# Designing a nanobody for the edge of a DUF5615 strand

An exposed protein strand poses a mixed chemical problem. Its backbone offers hydrogen bonds with strict geometry, while its side chains can put oily and charged groups right next to each other. The site on our target, a DUF5615 domain-containing protein, combines a strand of isoleucines and arginines with a nearby helical histidine and glutamate.

All structures and binding effects described here come from computational prediction, not from laboratory measurement.

The target sequence is: MKLFADESIDLPIVENLRKDGHFVLYVAEMEPGIQDNEVLKRANKENAVLLTADKDFGELIFRQGLFSQGIILIRLKGLSPKLKGEIVSRVIQKHSSEIRRVFTVITPSIIRIRK

The starting nanobody is: QVQLVESGGGLVQAGGSLRLSCAASGRTSSIGTMGWFRQAQGKEREFVATIIWSTGTTYYTNSVKGRFTISRDDATNTVYLQMNSLKPEDTAIYYCAADEEAIYSDNPGPEDFEYWGQGTQVTVSS

Modelled complex:
């Protein structure tokens, strides 16, 4: 899957996802410091699903009504970057047909998807 | 808002069967997950079964697997719980629950659901 990771995603997670065969564009390698609405705009331009740990993207989608090709919000604080990458990759594999153009929240025990 | 109304509870002998229904009304197009919890006297409310509305994916607590079946009817926005091979330990108030999100979990808690019915009593006698 094509992913666009913002700066809230640790590099080891990006590296693990790339090893698992995902195509990942990473803001810290391109334009560090860009704001959330510009991150979303760039992800949309790339036809990529946005990968983030920043809950503020929910406001952009649900309160401000901005368009998204899909957002995956990880709430996996406390887990190693390796385990975070494994969880995200497994979720994408299992749910690939339903995570585009929706808002997905991944916790260690629950996956929540909102249209 | 969404309103949930359960029906089908009652008294049944051990080994028997009972079918619960939960009809949803209101803004039902926003429902992502529906399911059942139960609460025995003096116990906490516990997960029984859920179904993901869009995919039909189901989850069951271990103690009911193979005996209970959750199903849905899209036309009537109704979820059913078919309870077979009932045991006295299945005695509880059964609550219908719903949430707007698709909740993929084999052990969700009551805090994961926004909407609740009033409950229906199921009593299994020996």
């Amino acid at each position: 899957m094509k992913l666009f990771a913002d700066e809230s995603i640790d590099l080891p997670i990006v590296e693990n996802l790339r090893k698992d065969g995902h195509f990942v564009l990473y803001v810290a390698e391109m334009e560090p410091g860009i704001q959330d609405n510009e991150v979303l705009k760039r992800a949309n331009k790339e036809n990529a699903v946005l990968l983030t740990a920043d809950k503020d993207f929910g406001e952009l989608i649900f309160r401000q009504g901005l368009f998204s090709q899909g957002i995956i919000l990880i709430r996996l604080k406390g887990l190693s970057p390796k385990l975070k990458g494994e969880i995200v990759s497994r979720v994408i594999q299992k749910h690939s047909s339903e995570i585009r153009r929706v808002f997905t929240v991944i916790t260690p025990s629950i996956i929540r998807i909102r249209k | 808002q969404v309103q949930l109304v359960e029906s089908g509870g009652g008294l049944v002998q051990a080994g028997g069967s009972l079918r619960l229904s939960c009809a949803a009304s209101g803004r039902t197009s926003s429902i992502g997950t529906m399911g059942w919890f139960r609460q025995a006297q003096g116990k906490e409310r516990e997960f029984v079964a859920t179904i993901i509305w869009s995919t039909g994916t189901t989850y069951y607590t271990n103690s009911v697997k193979g005996r209970f079946t959750i199903s849905r009817d899209d036309a009537t926005n109704t979820v059913y719980l078919q309870m077979n091979s009932l045991k006295p330990e299945d005695t509880a108030i059964y609550y219908c629950a719903a949430d707007e999100e698709a909740i993929y979990s084999d052990n969700p808690g009551p805090e994961d659901f926004e909407y609740w019915g009033q409950g229906t009593q199921v009593t299994v006698s020996s």

Residues are numbered sequentially along each chain, without an antibody numbering scheme. The nanobody starts out engaging the target through its CDR3 loop, where A102 and Y104 form backbone hydrogen bonds with target I113 and I111. Binder I103 and S105 rest against target I110, and binder D99, E101 and D112 form salt bridges with target R112. Each round makes one change to the working design, the best version so far, and is judged against it.

## The middle of CDR3

Round 1 changes I to L at position 103, and the variant is flagged as probably tighter than the starting design. Both side chains lie against target I110 and R112, but binder S105 now gains a hydrogen bond to the backbone of target S109. Leucine branches farther from the backbone than isoleucine, which may let the loop settle while keeping its hydrophobic contact. L103 is carried forward.

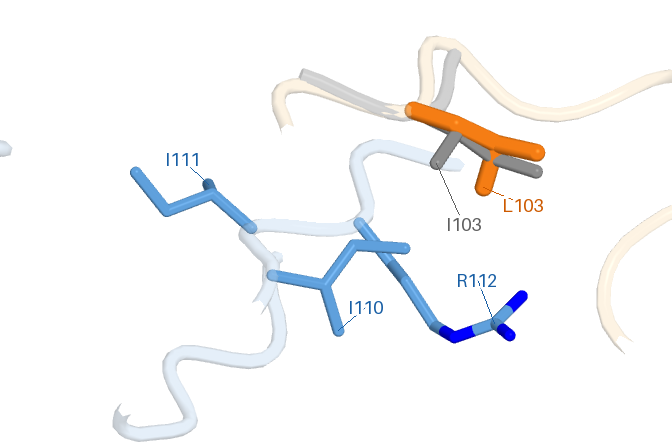
I to L at position 103, with the old side chain in gray, the new one in orange, and target I110, I111 and R112 in blue. Dashes in these pictures mark polar contacts in a single prediction; the text counts only contacts that most of the models share.

Round 2 tries S to P at position 105, and the prediction suggests far poorer binding. Serine touches target I110 and hydrogen bonds to S109, whereas the proline variant has no reliable placement on the target. Proline cannot donate a hydrogen bond and also constrains the backbone, either of which could matter. S105 stays.

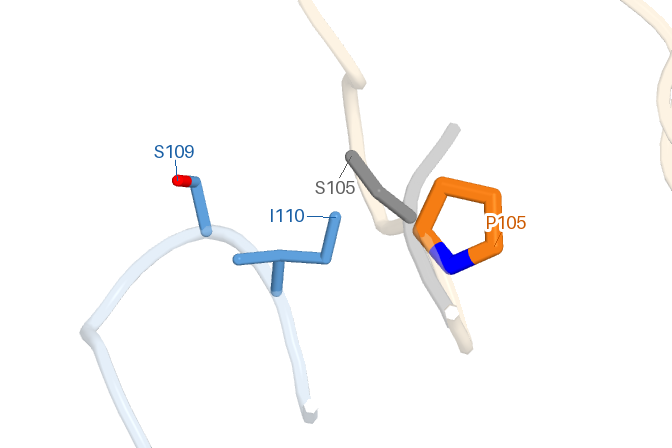
S to P at position 105, beside target S109 and I110.

Round 3 evaluates Y to H at position 104, and the computed call is favorable. Histidine keeps tyrosine's contacts with target H95, E98 and I111, including the hydrogen bond to E98 and the backbone pairing with I111. Contact with target I113 is lost, while binder T55 comes to rest against E98. A smaller ring that can still hydrogen bond may fit this partly polar spot more comfortably. H104 joins the working design.

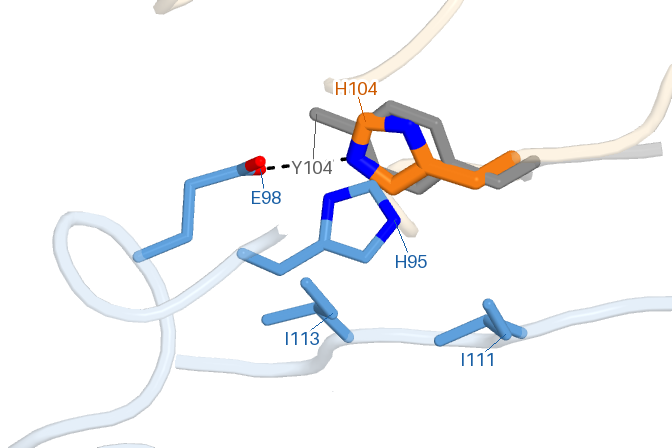
Y to H at position 104, among target H95, E98, I111 and I113.

## CDR2 and the surface around target I110

In round 4, I to T at position 52 sharply decreases predicted affinity. This CDR2 isoleucine only grazes target E98. Threonine makes no consistent target contact, and the nanobody shifts its pose. So faint a contact hardly explains the loss, though I52 might help support the binding loops. The change is dropped.

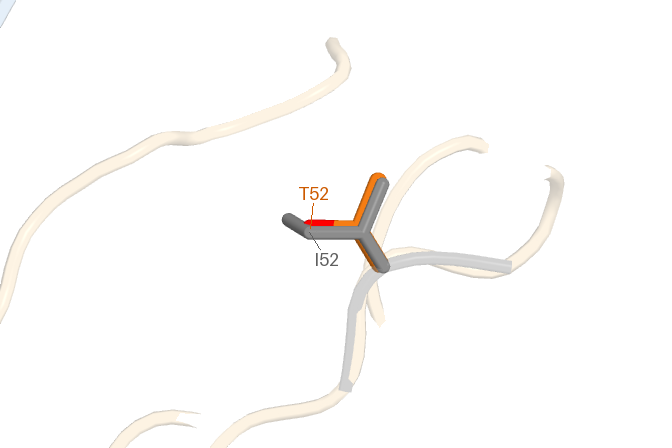
I to T at position 52, with the old binder laid onto the new pose and no target residue close enough to draw.

Round 5, S to H at position 105, is flagged as probably far looser than the working design. The model no longer settles on a binding arrangement. Histidine can form hydrogen bonds, but its ring may be too large for the place where serine meets target I110 and the S109 backbone. Serine is retained.

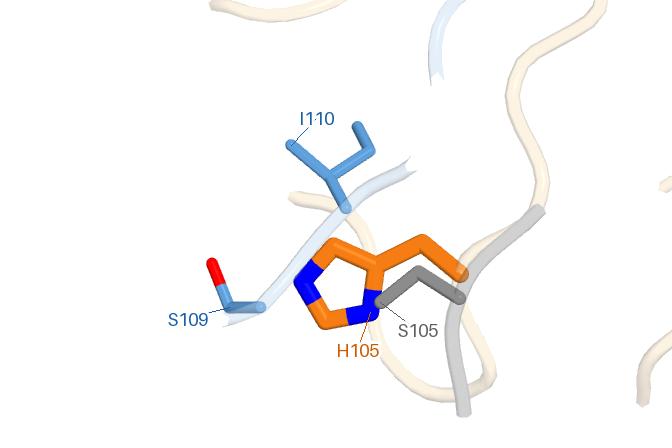
S to H at position 105, with target S109 and I110.

Modelling L to E at position 103 in round 6 suggests much poorer binding. Leucine sits against target I110 and R112, while the glutamate variant cannot be placed with confidence. An acid next to an arginine sounds attractive, but this position probably needs to cover the nonpolar surface of I110 and the arginine's hydrocarbon stem, as leucine and isoleucine both can. L103 stays.

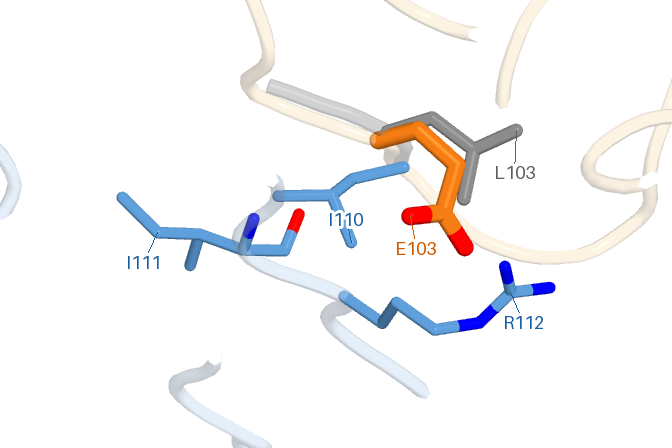
L to E at position 103, laid onto the earlier design's pose beside target I110, I111 and R112.

Round 7 evaluates S to N at position 105, and the prediction is strongly unfavorable. Serine's contacts with target S109 and I110 again give way to an uncertain pose. Asparagine is polar and only modestly larger, so together with proline and histidine it suggests that serine's small size and hydroxyl geometry both count. The working design is unchanged.

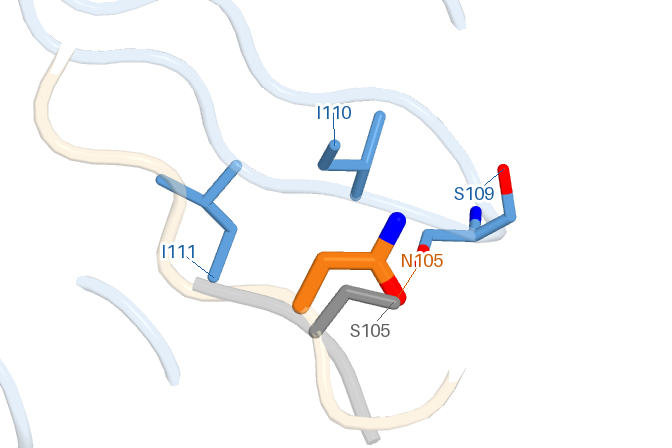
S to N at position 105, laid onto the earlier design's pose beside target S109, I110 and I111.

In round 8, I to W at position 52 makes the expected affinity fall steeply. Isoleucine brushes target E98, and with tryptophan no dependable complex emerges. Since a small polar residue and a large aromatic one both fare badly, the shape of I52 may matter within the nanobody itself. It remains in place.

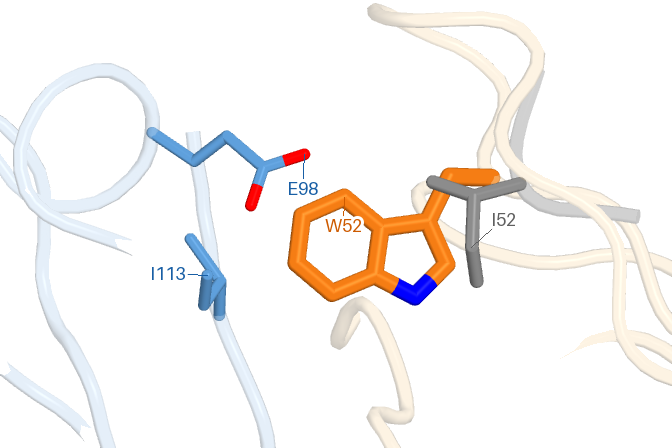
I to W at position 52, near target E98 and I113.

## Along the strand's isoleucines

Round 9 changes A to I at position 102, which the model flags as probably tighter than the working design. Alanine offers only a backbone hydrogen bond to target I113. Isoleucine preserves that bond and also nestles against I113, so the gain plausibly comes from burying hydrophobic surface beside an existing backbone pairing. I102 is carried forward.

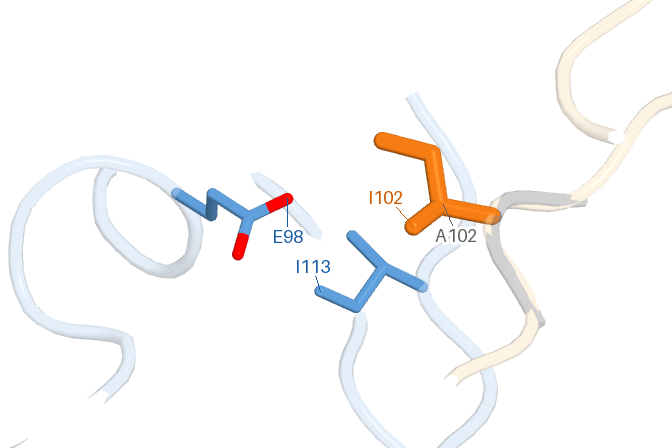
A to I at position 102, with target E98 and I113.

For round 10, modelling P to L at position 108 suggests essentially unchanged binding. This CDR3 proline has no lasting target contact, whereas leucine reaches target I110. Elsewhere, binder D99 loses its salt bridge to target R112, binder E101 stops packing against that arginine, and binder D112 loses contact with I110. The gain and losses may cancel, and P108 is kept.

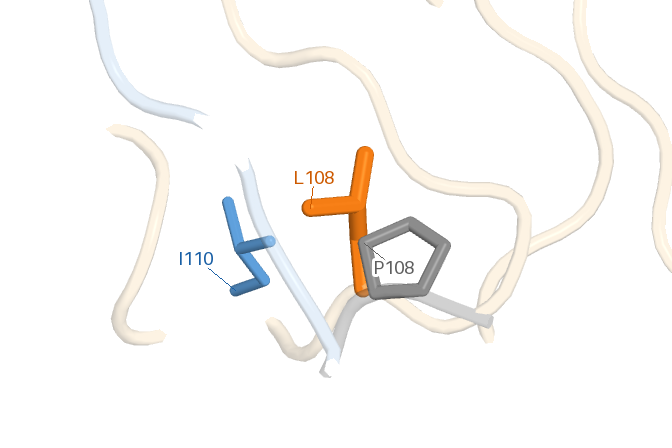
P to L at position 108, next to target I110.

## The target's arginines and helical flank

Round 11 evaluates E to I at position 101, and the computed call is strongly unfavorable. Glutamate lies along target R112 and R114 and forms salt bridges with both. Isoleucine still touches them but cannot pair with their charges. The bridge from binder D99 to R112 also disappears, as does the contact of binder D112 with target I110. Lost charge pairing is a tempting explanation, though one substitution cannot establish it. E101 stays.

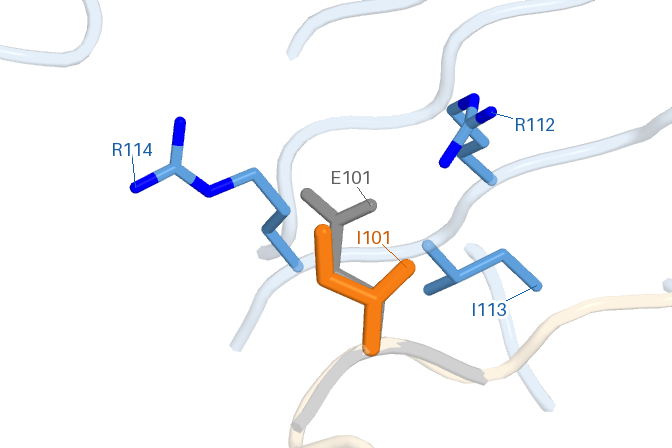
E to I at position 101, beside target R112, I113 and R114.

In round 12, E to W at position 101 roughly maintains predicted affinity. Glutamate's salt bridges go, along with that of binder D99, but tryptophan spreads across target F103, V105, R112, I113 and R114. Binder E100 also picks up a salt bridge to R114. These new contacts may compensate, but without a clear gain the change is not adopted.

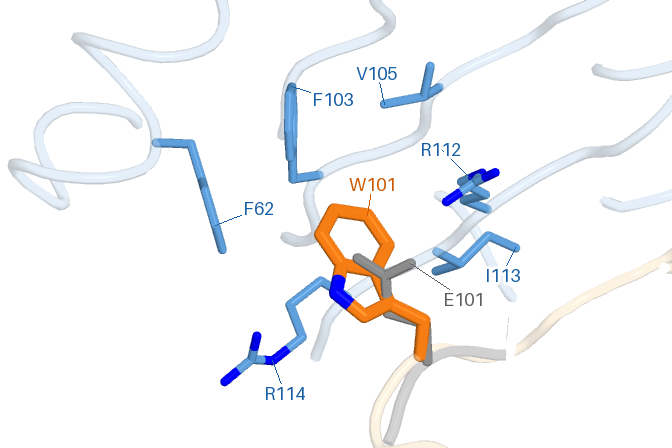
E to W at position 101, among target F62, F103, V105, R112, I113 and R114.

Round 13, E to G at position 101, is flagged as probably indistinguishable from the working design. Glycine gives up both salt bridges and only skims target I113 and R114, with no losses elsewhere. Glutamate's own bridges therefore look dispensable, and their loss alone cannot explain the isoleucine result. The working design keeps E101.

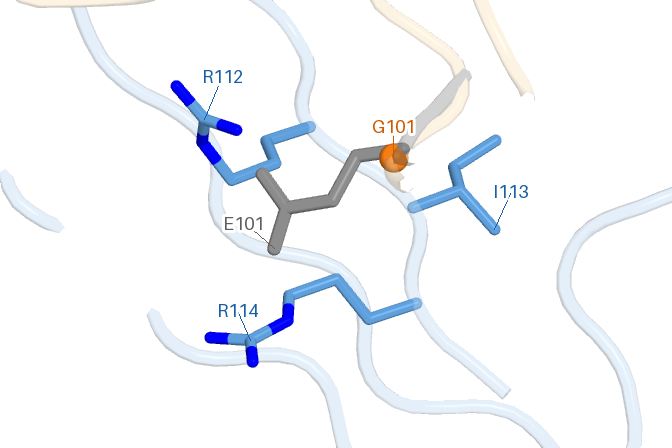
E to G at position 101, with target R112, I113 and R114.

Modelling H to L at position 104 in round 14 suggests poorer binding. Leucine keeps the contacts with target H95 and I111, including the backbone pairing, and adds one with I113. It cannot make the hydrogen bond to target E98 that both histidine and tyrosine provide, and that bond appears to be worth more than the extra hydrophobic contact. H104 is retained.

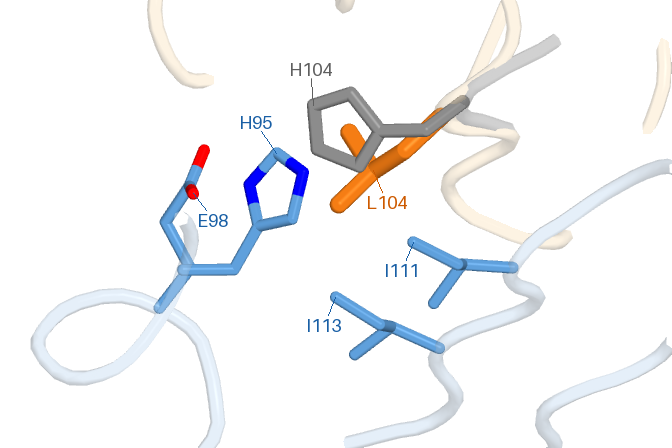
H to L at position 104, among target H95, E98, I111 and I113.

Round 15 evaluates E to F at position 101, and the prediction is heavily unfavorable. Phenylalanine leans on target R112 and R114 without glutamate's salt bridges, and binder D99 loses its bridge too. Perhaps a hydrophobic side chain here disturbs the neighboring charge pairs, a cost that glycine avoids and tryptophan repays with new contacts, while isoleucine and phenylalanine do neither. E101 remains.

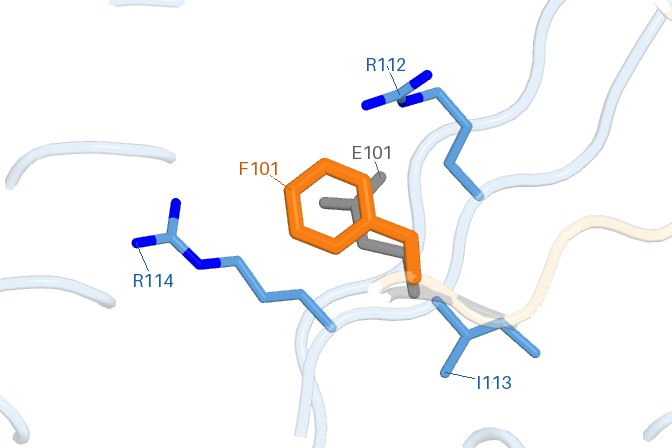
E to F at position 101, beside target R112, I113 and R114.

## The interface as a whole

The best design combines I to L at position 103, Y to H at position 104 and A to I at position 102. It is predicted to bind far better than the starting nanobody, and its interface is modelled with confidence.

Its sequence is: QVQLVESGGGLVQAGGSLRLSCAASGRTSSIGTMGWFRQAQGKEREFVATIIWSTGTTYYTNSVKGRFTISRDDATNTVYLQMNSLKPEDTAIYYCAADEEILHSDNPGPEDFEYWGQGTQVTVSS

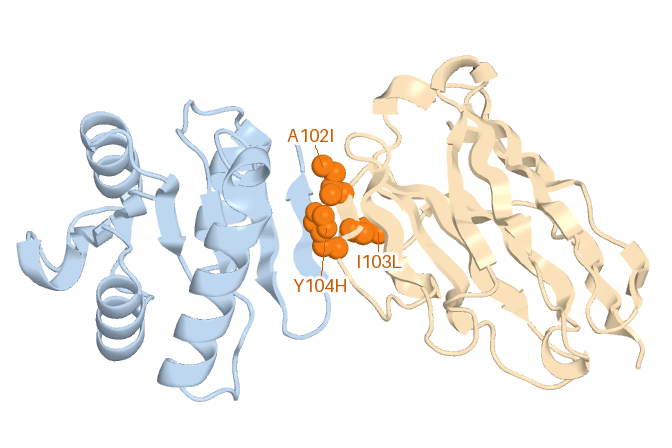
The final complex, with the target in pale blue, the binder in pale orange and the side chains that differ from the start as orange spheres.

The predictions favor a CDR3 that pairs its backbone with target I111 and I113 and covers the strand's hydrophobic side chains. Of the residues tried, isoleucine does best at binder position 102 and leucine at 103. Position 104 favors a compact hydrogen-bonding ring facing target E98, and position 105 favors a small serine that reaches the backbone of target S109.

Around this core, binder D99, E101 and D112 pair with the target's arginines, although glycine or tryptophan serves about as well at 101. The predictions argue against isoleucine or phenylalanine at 101, an acid at 103, leucine at 104, and proline or larger polar residues at 105. They also favor keeping binder I52, however little of the target it touches.